Mutating a nanobody against a 4'-phosphopantetheinyl transferase domain

A tyrosine sits beside an arginine in one of the target's helices, its ring offering both a flat nonpolar face and a polar tip. The target is a 4'-phosphopantetheinyl transferase domain-containing protein from Gammaproteobacteria, and the binder is a 114-residue nanobody (VHH) with binding loops CDR1, CDR2 and CDR3. All structures and mutation effects here come from computational prediction, not measurement.

Target sequence: MQDLHLWLCSRHNIANSDHFKRQVLSRYTGVAPQDWRFSLGQHGKPGLLDSLRPLDFNLSHSGDWLACAVTAGTVVGLDLERYDPDRDVMKLARRYFQADEIVALQACGKVDQIARFYDYWTLKEARIKARGAALGLELESSGFKLDFPANAGGVTGLGEIRENPDDLANQAYYCVLDPVAAYRLAICWLRPAGVLPRLRLFELRGADQSEREPSQLLRAVSTPG

Starting nanobody: DVQLQESGGGLVQAGGSLRLSCAASGSIVDSFVTGWWRQAPGKEREFVARIISGGIKDLADSVKGRFTISIDSAENTLALQMNRLKPEDTAVYYCFAARGKRYWGQGTQVTVSS

Folding the sequences together gives this model.
């Protein structure tokens, strides 16, 4: 089992995204957030990036919220999105999604359509952030089959995510969360087959933290294999 | 708050071995990072070895192949096995744990005579 840490912070509880990054990542080092320098080992202090190896992390922000995923020994990507109720989600889906995803989205009632769009959008973005810098991936280069309701009401079980095509050397694992009302968050985690991470969820308020149970926010996961 | 207590330091001849131990008052396996840093006289504290959440081990280049880091979950202790010690390894060794806040032990002296 490997840990995957998800950090959430309201923008009202932190000065900016750089301060958020410093607060989160310094928790994995012996150096206080304010003492970090962004250098490759110059000036007598280690650079922040040098001190974080072998960690990987990815940041995202939307609206009033910041998110950071942290893991060790592998690659992670995440995407956080606040719903935009004025967005023409079908227009974007026709441009960027695979045909079966468009059909699934068209089958949603209007209330569910926006939420389901952001399920797909955040999954695709998280995948690209984890895999795509080296491969030049596009939003339509993967598709997802989602076996869970678009909205949280009435659902008591953890849903299932399946990616298609699944032909890359490193297996991608996904989860989708409802971190805050009118937001969607997806994480893509790359590792050898057979093991899902243990997800730990933290909320940051300035320098203070609290741990939350992921089951309260977790909507769906991919299964190994 | 977590309290950390190091033990196992002492005087040893070059080529010898020591095993440092760190007892913790809180769960070491739930820490984000736990490990060992050291400080030689007149120098800044430097990284030696750590275990990152999920069990990934990371060692400084200067100690790779000589030092081994481990956790004993049953005893809730962190250990550093130091083999083939050199005079350059002489320092105060500090146990470190990060669980959001950062916690340091008081340090234990390791002295390697030539």
């Amino acid at each position: 089992m490997q840990d995957l840490h998800l950090w959430l912070c309201s923008r009202h509880n932190i000065a900016n995204s750089d301060h958020f990054k410093r607060q989160v990542l310094s928790r994995y080092t012996g150096v206080a957030p304010q003492d970090w320098r962004f250098s490759l080992g110059q000036h007598g202090k280690p650079g922040l990036l040098d001190s974080l190896r072998p960690l990987d992390f990815n940041l995202s922000h939307s609206g009033d919220w910041l998110a950071c995923a942290v893991t060790a020994g592998t690659v992670v990507g995440l995407d956080l999105e606040r719903y935009d109720p004025d967005r023409d989600v079908m227009k974007l889906a026709r441009r960027y999604f695979q045909a079966d995803e468009i059909v699934a989205l068209q089958a949603c009632g209007k209330v569910d359509q926006i939420a389901r769009f952001y399920d797909y959008w955040t999954l695709k973005e998280a995948r690209i952030k984890a895999r795509g810098a080296a491969l030049g991936l596009e939003l339509e280069s993967s598709g997802f089959k989602l076996d869970f309701p678009a909205n949280a009401g009435g659902v008591t079980g953890l849903g299932e995510i399946r990616e298609n095509p699944d032909d890359l050397a490193n297996q991608a694992y996904y989860c989708v969360l409802d971190p805050v009302a009118a937001y969607r968050l997806a994480i893509c985690w790359l590792r050898p087959a057979g093991v899902l991470p243990r997800l730990r969820l933290f909320e940051l308020r300035g320098a203070d933290q609290s741990e939350r149970e992921p089951s309260q926010l977790l909507r769906a996961v991919s299964t190994p294999g | 708050d977590v309290q950390l207590q190091e033990s196992g330091g002492g005087l040893v001849q070059a080529g010898g071995s020591l095993r440092l131990s760190c007892a913790a008052s809180g769960s070491i396996v739930d820490s984000f990072v736990t490990g060992w840093w050291r400080q030689a006289p007149g120098k800044e504290r430097e990284f030696v070895a750590r275990i990152i959440s999920g069990g990934i081990k990371d060692l400084a280049d200067s100690v790779k192949g000589r030092f081994t880091i481990s956790i004993d979950s049953a005893e809730n202790t962190l250990a550093l096995q130091m083999n083939r010690l050199k005079p350059e390894d002489t320092a105060v060794y500090y146990c470190f744990a990060a669980r959001g806040k950062r916690y340091w032990g008081q340090g234990t002296q390791v002295t390697v005579s030539s």

Numbering is sequential along each chain, and mutations are always in the nanobody. Each candidate is made from, and compared with, the best design so far. At first that is the starting nanobody, which the model cannot place on the target with confidence.

1. Following Phe32Gly in CDR1, the complex shows impaired predicted binding. Neither version has a reliable pose, so contacts cannot explain the result. Glycine removes a large hydrophobic side chain and loosens the backbone, and either could be costly. The mutation is dropped.

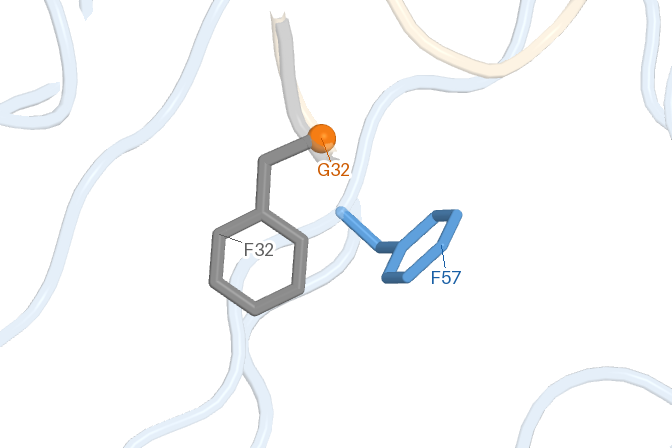
Phe32Gly near target Phe57, with the old binder laid onto the new pose; in close-ups the old side chain is gray, the new one orange and target residues blue. Here and below, any dashes link polar atoms that lie close in one sampled model; the text follows the consensus of the predictions, so the two can differ.

2. The predicted consequence of Phe32Tyr/Ser53Gly is weakened binding. The pair adds a hydroxyl to the CDR1 ring and removes a small polar side chain from CDR2. The placement remains uncertain, and the two effects cannot be separated. Neither mutation is kept.

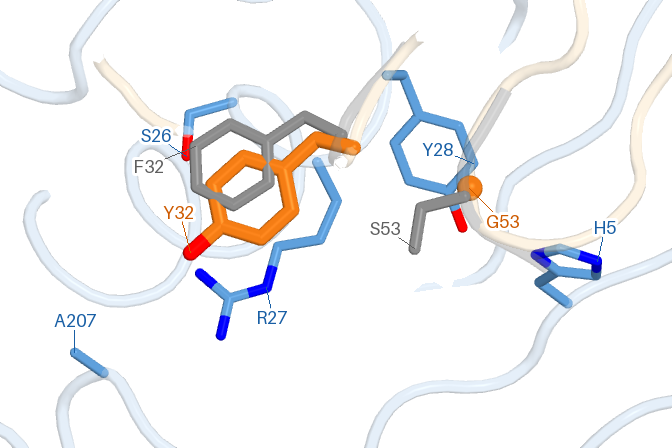
Phe32Tyr/Ser53Gly with target His5, Ser26, Arg27, Tyr28 and Ala207, the old binder laid onto the new pose.

3. As a result of Arg50His in CDR2, a large gain in affinity is predicted. A credible pose now appears, with the new histidine resting against target Ser51. That modest contact hardly accounts for so large a change. Possibly the long, positive arginine obstructed this pose or was repelled by target Arg53, whereas histidine is shorter and mostly neutral. This candidate becomes the best design so far.

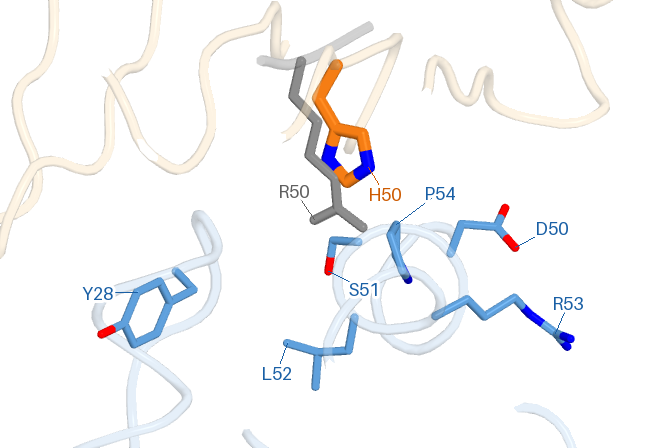
Arg50His with target Tyr28, Asp50, Ser51, Leu52, Arg53 and Pro54.

4. Predicted binding after Phe32Gln is worse than that of the best design so far. In the current pose, the phenylalanine nestles among target Asp3, His5, Tyr28, Leu55, Val70, Thr71 and Ala72. Glutamine lies against only Arg27 and Tyr28, and the nanobody's CDR2 contacts rearrange. A polar amide seems a poor occupant for this largely nonpolar pocket, so Phe32 stays.

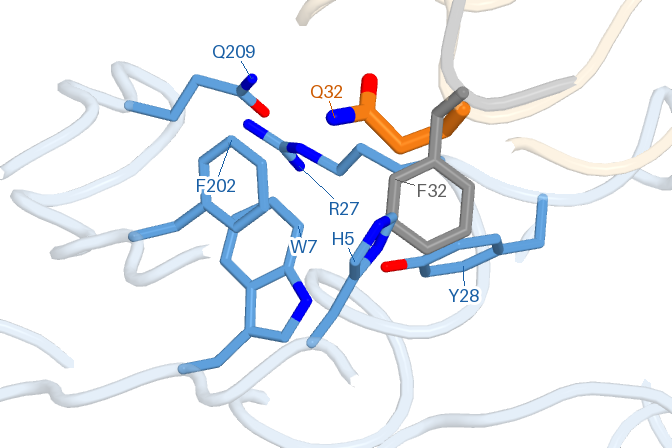
Phe32Gln with target His5, Trp7, Arg27, Tyr28, Phe202 and Gln209, the old binder laid onto the new pose.

5. Following Ala98Ser in CDR3, the modelled complex shows improved binding. Alanine leans on target Tyr28, while serine forms a hydrogen bond to the backbone of target Arg27. Nanobody Asp30 also settles against target Arg198. The hydroxyl probably helps by reaching a polar partner while adding very little bulk. Ser98 is carried forward.

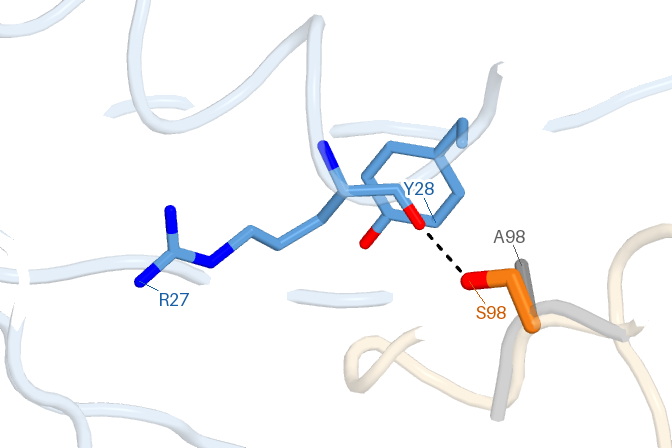
Ala98Ser with target Arg27 and Tyr28.

6. The computed consequence of Ile52Leu/Gly100Asn is weaker binding. In CDR2, leucine keeps isoleucine's contacts with target Pro54 and Ala72 but leaves Leu55. In CDR3, asparagine retains the backbone hydrogen bond to target Gln209 and adds packing against Trp7 and Phe202. Elsewhere, nanobody Asp30 lets go of target Arg198, and nanobody Ser53 loses a hydrogen bond to target Asp3. These losses may outweigh the new contacts, though neither mutation can be singled out. Both are discarded.

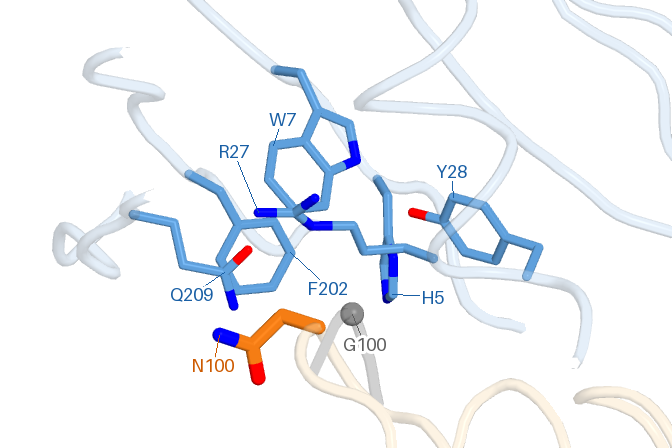
Gly100Asn with target His5, Trp7, Arg27, Tyr28, Phe202 and Gln209.

7. As a result of Ser53Gly/Ser98Gly, predicted affinity is lost. Each serine provides a hydrogen bond, Ser53 to target Asp3 and Ser98 to the backbone of target Arg27, whereas the glycines only graze the surface. Nanobody Asp30 and Arg99 also lose their bonds to target Arg198 and Arg200. Removing polar anchors while making the loops more flexible is a plausible cause, and both serines stay.

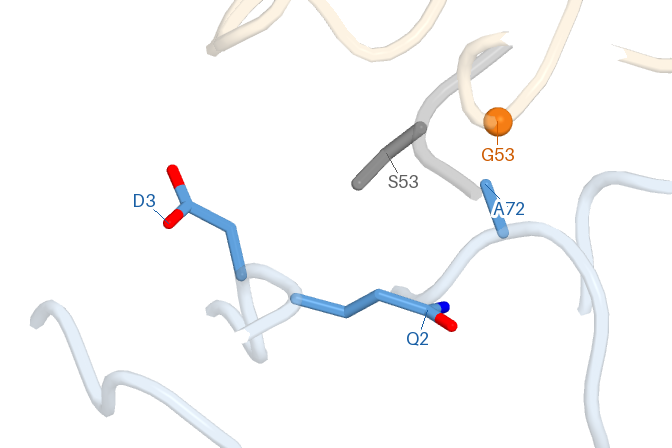
Ser53Gly with target Gln2, Asp3 and Ala72.

8. Binding after Ser98Ile is predicted to be far worse than that of the best design so far. The model no longer finds a dependable pose. Isoleucine cannot make serine's hydrogen bond to the target Arg27 backbone, but neither could alanine, which still allowed a pose. The branched bulk is therefore the likelier problem, and Ser98 is retained.

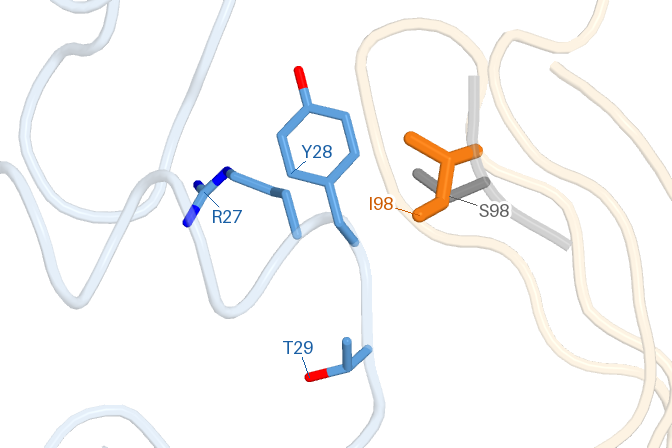
Ser98Ile with target Arg27, Tyr28 and Thr29.

9. Following Arg99Asn in CDR3, the complex shows essentially unchanged predicted binding. Both residues form a hydrogen bond to target Arg200 through their backbone, a contact that needs no particular side chain. The mutation is not adopted here.

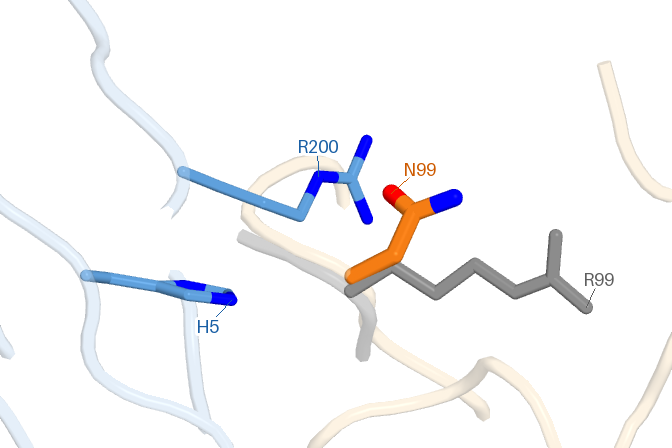
Arg99Asn with target His5 and Arg200.

10. The expected consequence of Ile52Phe is strengthened binding. Phenylalanine touches the same target residues as isoleucine, Pro54, Leu55 and Ala72, but its broad ring may cover them more fully. Nanobody Phe32 gains a backbone hydrogen bond to target Asp3, while nanobody Ile56 and Asp58 meet target Gly73 and Pro54. The candidate advances despite losing the packing of nanobody Asp30 on target Arg198 and a hydrogen bond from nanobody Ser53 to target Asp3. Phe52 is carried forward.

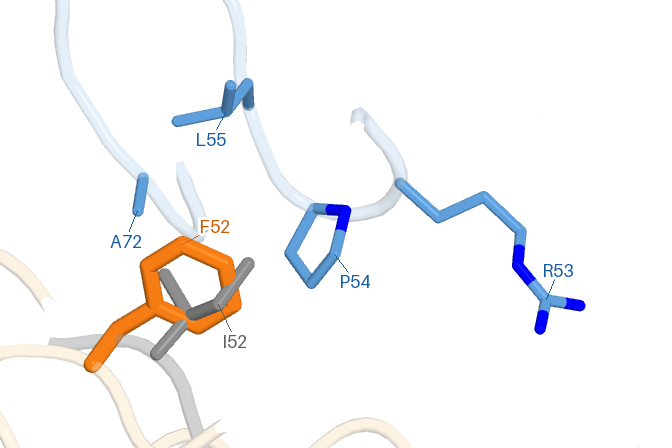
Ile52Phe with target Arg53, Pro54, Leu55 and Ala72.

11. As a result of Arg99Asn/Lys101Arg, affinity is gained in the prediction. In the Phe52 design, both original CDR3 residues merely brush the target. Now Asn99 forms a hydrogen bond to target Arg200, and Arg101 lies against target Gln209. Arg99Asn alone made little difference earlier, but that was before Phe52, so the credit cannot be assigned to either mutation. Both join the best design so far.

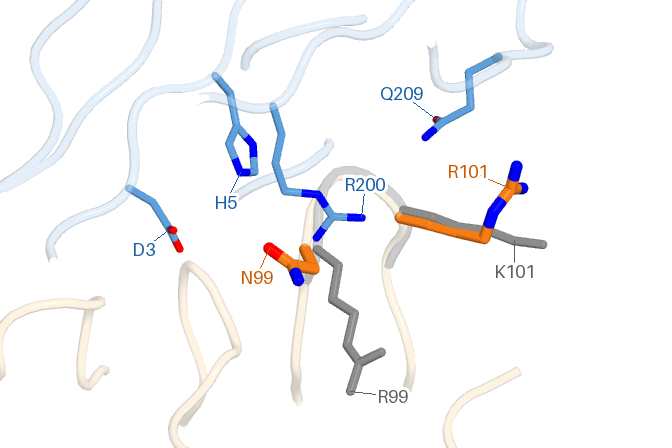
Arg99Asn/Lys101Arg with target Asp3, His5, Arg200 and Gln209.

12. Modelled binding after Phe32Leu is on par with that of the best design so far. Leucine keeps the backbone hydrogen bond to target Asp3 and the packing against Asp3, His5 and Tyr28, but falls short of Leu55, Val70, Thr71 and Ala72. Taken with the glutamine result, this suggests that hydrophobic character matters more than filling the whole pocket. With no clear gain, Phe32 remains.

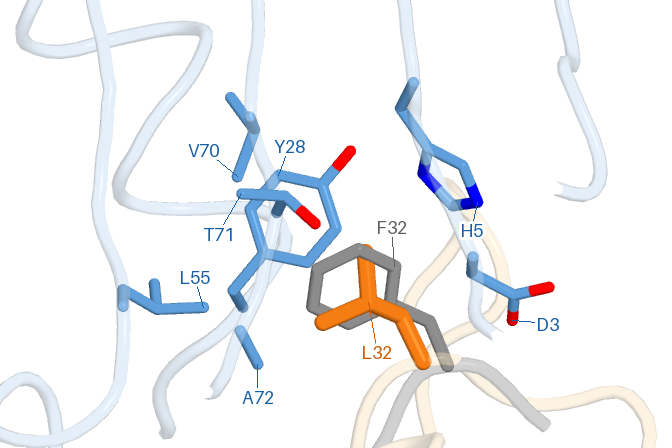
Phe32Leu with target Asp3, His5, Tyr28, Leu55, Val70, Thr71 and Ala72.

13. Following Val33Ile/Asp58Glu, predicted binding is about the same. In CDR1, isoleucine rests on target Tyr28 as valine does. In CDR2, glutamate preserves the salt bridge with target Arg53, but its extra length brings it near the like charge of target Asp50. Backbone hydrogen bonds to target Asp3 and Val31 also disappear. Small gains and costs may cancel, and the pair is set aside.

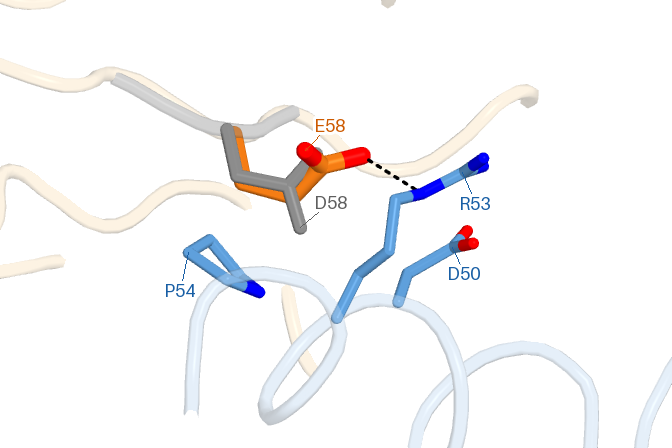
Asp58Glu with target Asp50, Arg53 and Pro54.

14. The predicted consequence of Arg101Glu is preserved binding. Arginine packs against target Gln209, whereas glutamate only skims Gln209 and Arg27. Since even a charge reversal has little effect, this position seems to need neither a positive charge nor that packing. Arg101 stays.

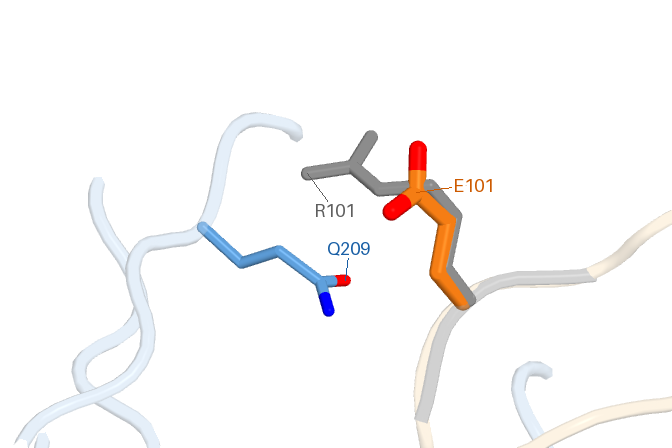
Arg101Glu with target Gln209.

15. As a result of Phe96Ile in CDR3, computed affinity is neither clearly gained nor lost. Phenylalanine spans target Tyr28 and Thr29, while isoleucine keeps only Thr29. Nanobody Ser98 and His50 pick up contacts with Tyr28 and Thr29 respectively, as framework Trp37 and Phe47 leave target Ser51. The neighbors appear to compensate for the smaller hydrophobic group. The mutation is not taken up.

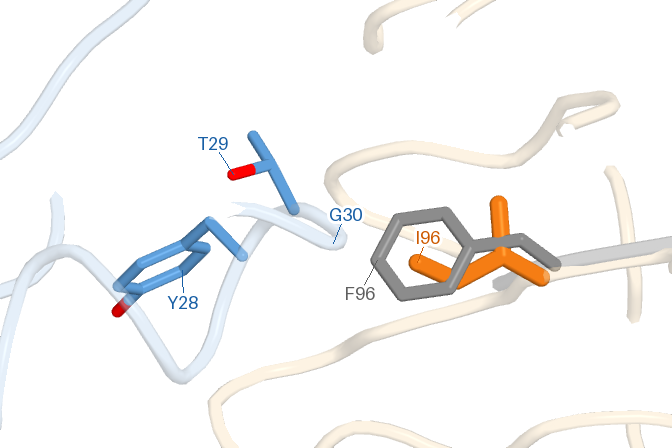
Phe96Ile with target Tyr28, Thr29 and Gly30.

16. Expected binding after Phe32Tyr/Gly100Ala is far worse than that of the best design so far. Before the change, Phe32 fills its pocket and the Gly100 backbone bonds to target Gln209; afterward, no trustworthy pose remains. Tyrosine may push a hydroxyl into nonpolar surroundings, or alanine may restrict a bend in CDR3. Neither was tested alone, and both are dropped.

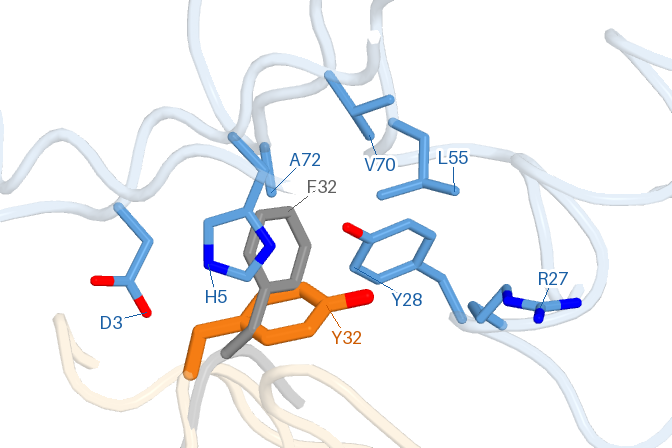
Phe32Tyr with target Asp3, His5, Arg27, Tyr28, Leu55, Val70 and Ala72, the variant laid onto the earlier design's pose.

17. Following Ser53Arg/Phe96Trp, the complex shows severely impaired predicted binding. Ser53 had bonded to both the side chain and backbone of target Asp3, and Phe96 had covered target Tyr28 and Thr29, but the candidate cannot be placed reliably. Although arginine could in principle pair with Asp3, both replacements are larger, and either might crowd a close fit. Neither is kept.

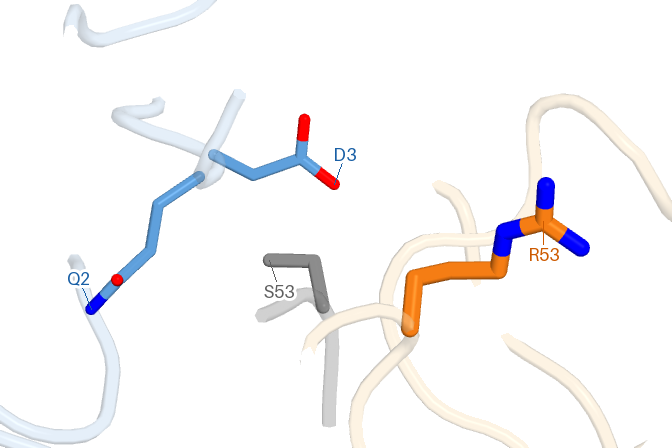
Ser53Arg with target Gln2 and Asp3, the variant laid onto the earlier design's pose.

18. The modelled consequence of Ser31Thr in CDR1 is preserved binding. Both residues make only glancing contact with target Asp3 and Arg198, so the added methyl group probably has little to act on. Ser31 stays.

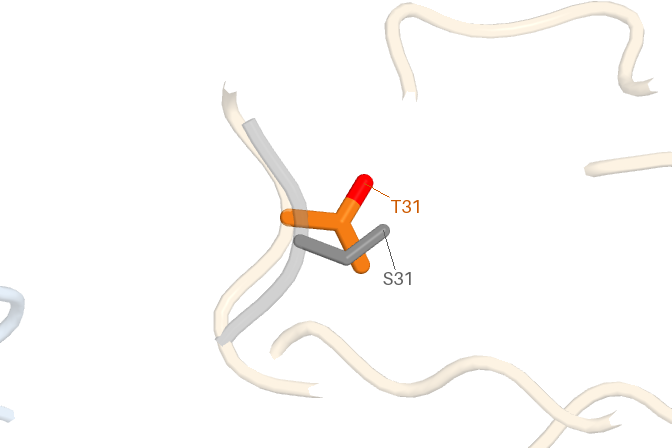
Ser31Thr, with no target residue close enough to be drawn.

The overall best is candidate 11, which carries Arg50His/Ile52Phe/Ala98Ser/Arg99Asn/Lys101Arg. It has a confidently modelled interface and is predicted to bind far better than the starting nanobody.

Final nanobody: DVQLQESGGGLVQAGGSLRLSCAASGSIVDSFVTGWWRQAPGKEREFVAHIFSGGIKDLADSVKGRFTISIDSAENTLALQMNRLKPEDTAVYYCFASNGRRYWGQGTQVTVSS

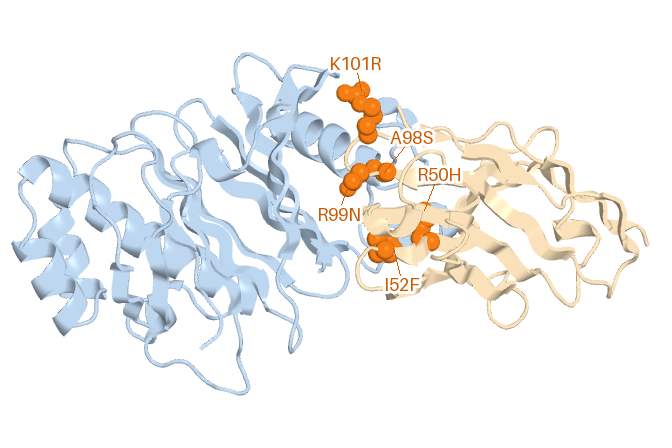
The whole final complex, with the target pale blue, the binder pale orange and the side chains that differ from the start as orange spheres.

Against this target, the predictions favor hydrophobic cover around Tyr28 and the Pro54, Leu55 and Ala72 patch. Nanobody position 32 suits phenylalanine or leucine, and position 52 does better with phenylalanine than isoleucine. Nanobody Val33 and Phe96 add packing on Tyr28, with isoleucine tolerated at 96, while framework Trp37, Phe47 and Trp104 rest on the target's Thr29 to Val31 stretch and its Asp50 and Ser51. At nanobody position 50, histidine is strongly preferred to arginine.

Around this core, the predictions favor compact polar residues: nanobody Ser98 for the target Arg27 backbone, Ser53 for target Asp3, and Asn99 for target Arg200, with the Gly100 backbone meeting target Gln209. Acidic nanobody residues pair with the target's arginines, Asp30 with Arg198 and both Asp58 and Asp61 with Arg53. Nanobody positions 31 and 101 appear more permissive.

The clearest things to avoid are arginine at 50, glycine or glutamine at 32, and branched bulk at 98. Tyrosine at 32, glycine or arginine at 53, tryptophan at 96, and replacements for Gly100 also call for caution, although their predicted losses come only from paired mutations.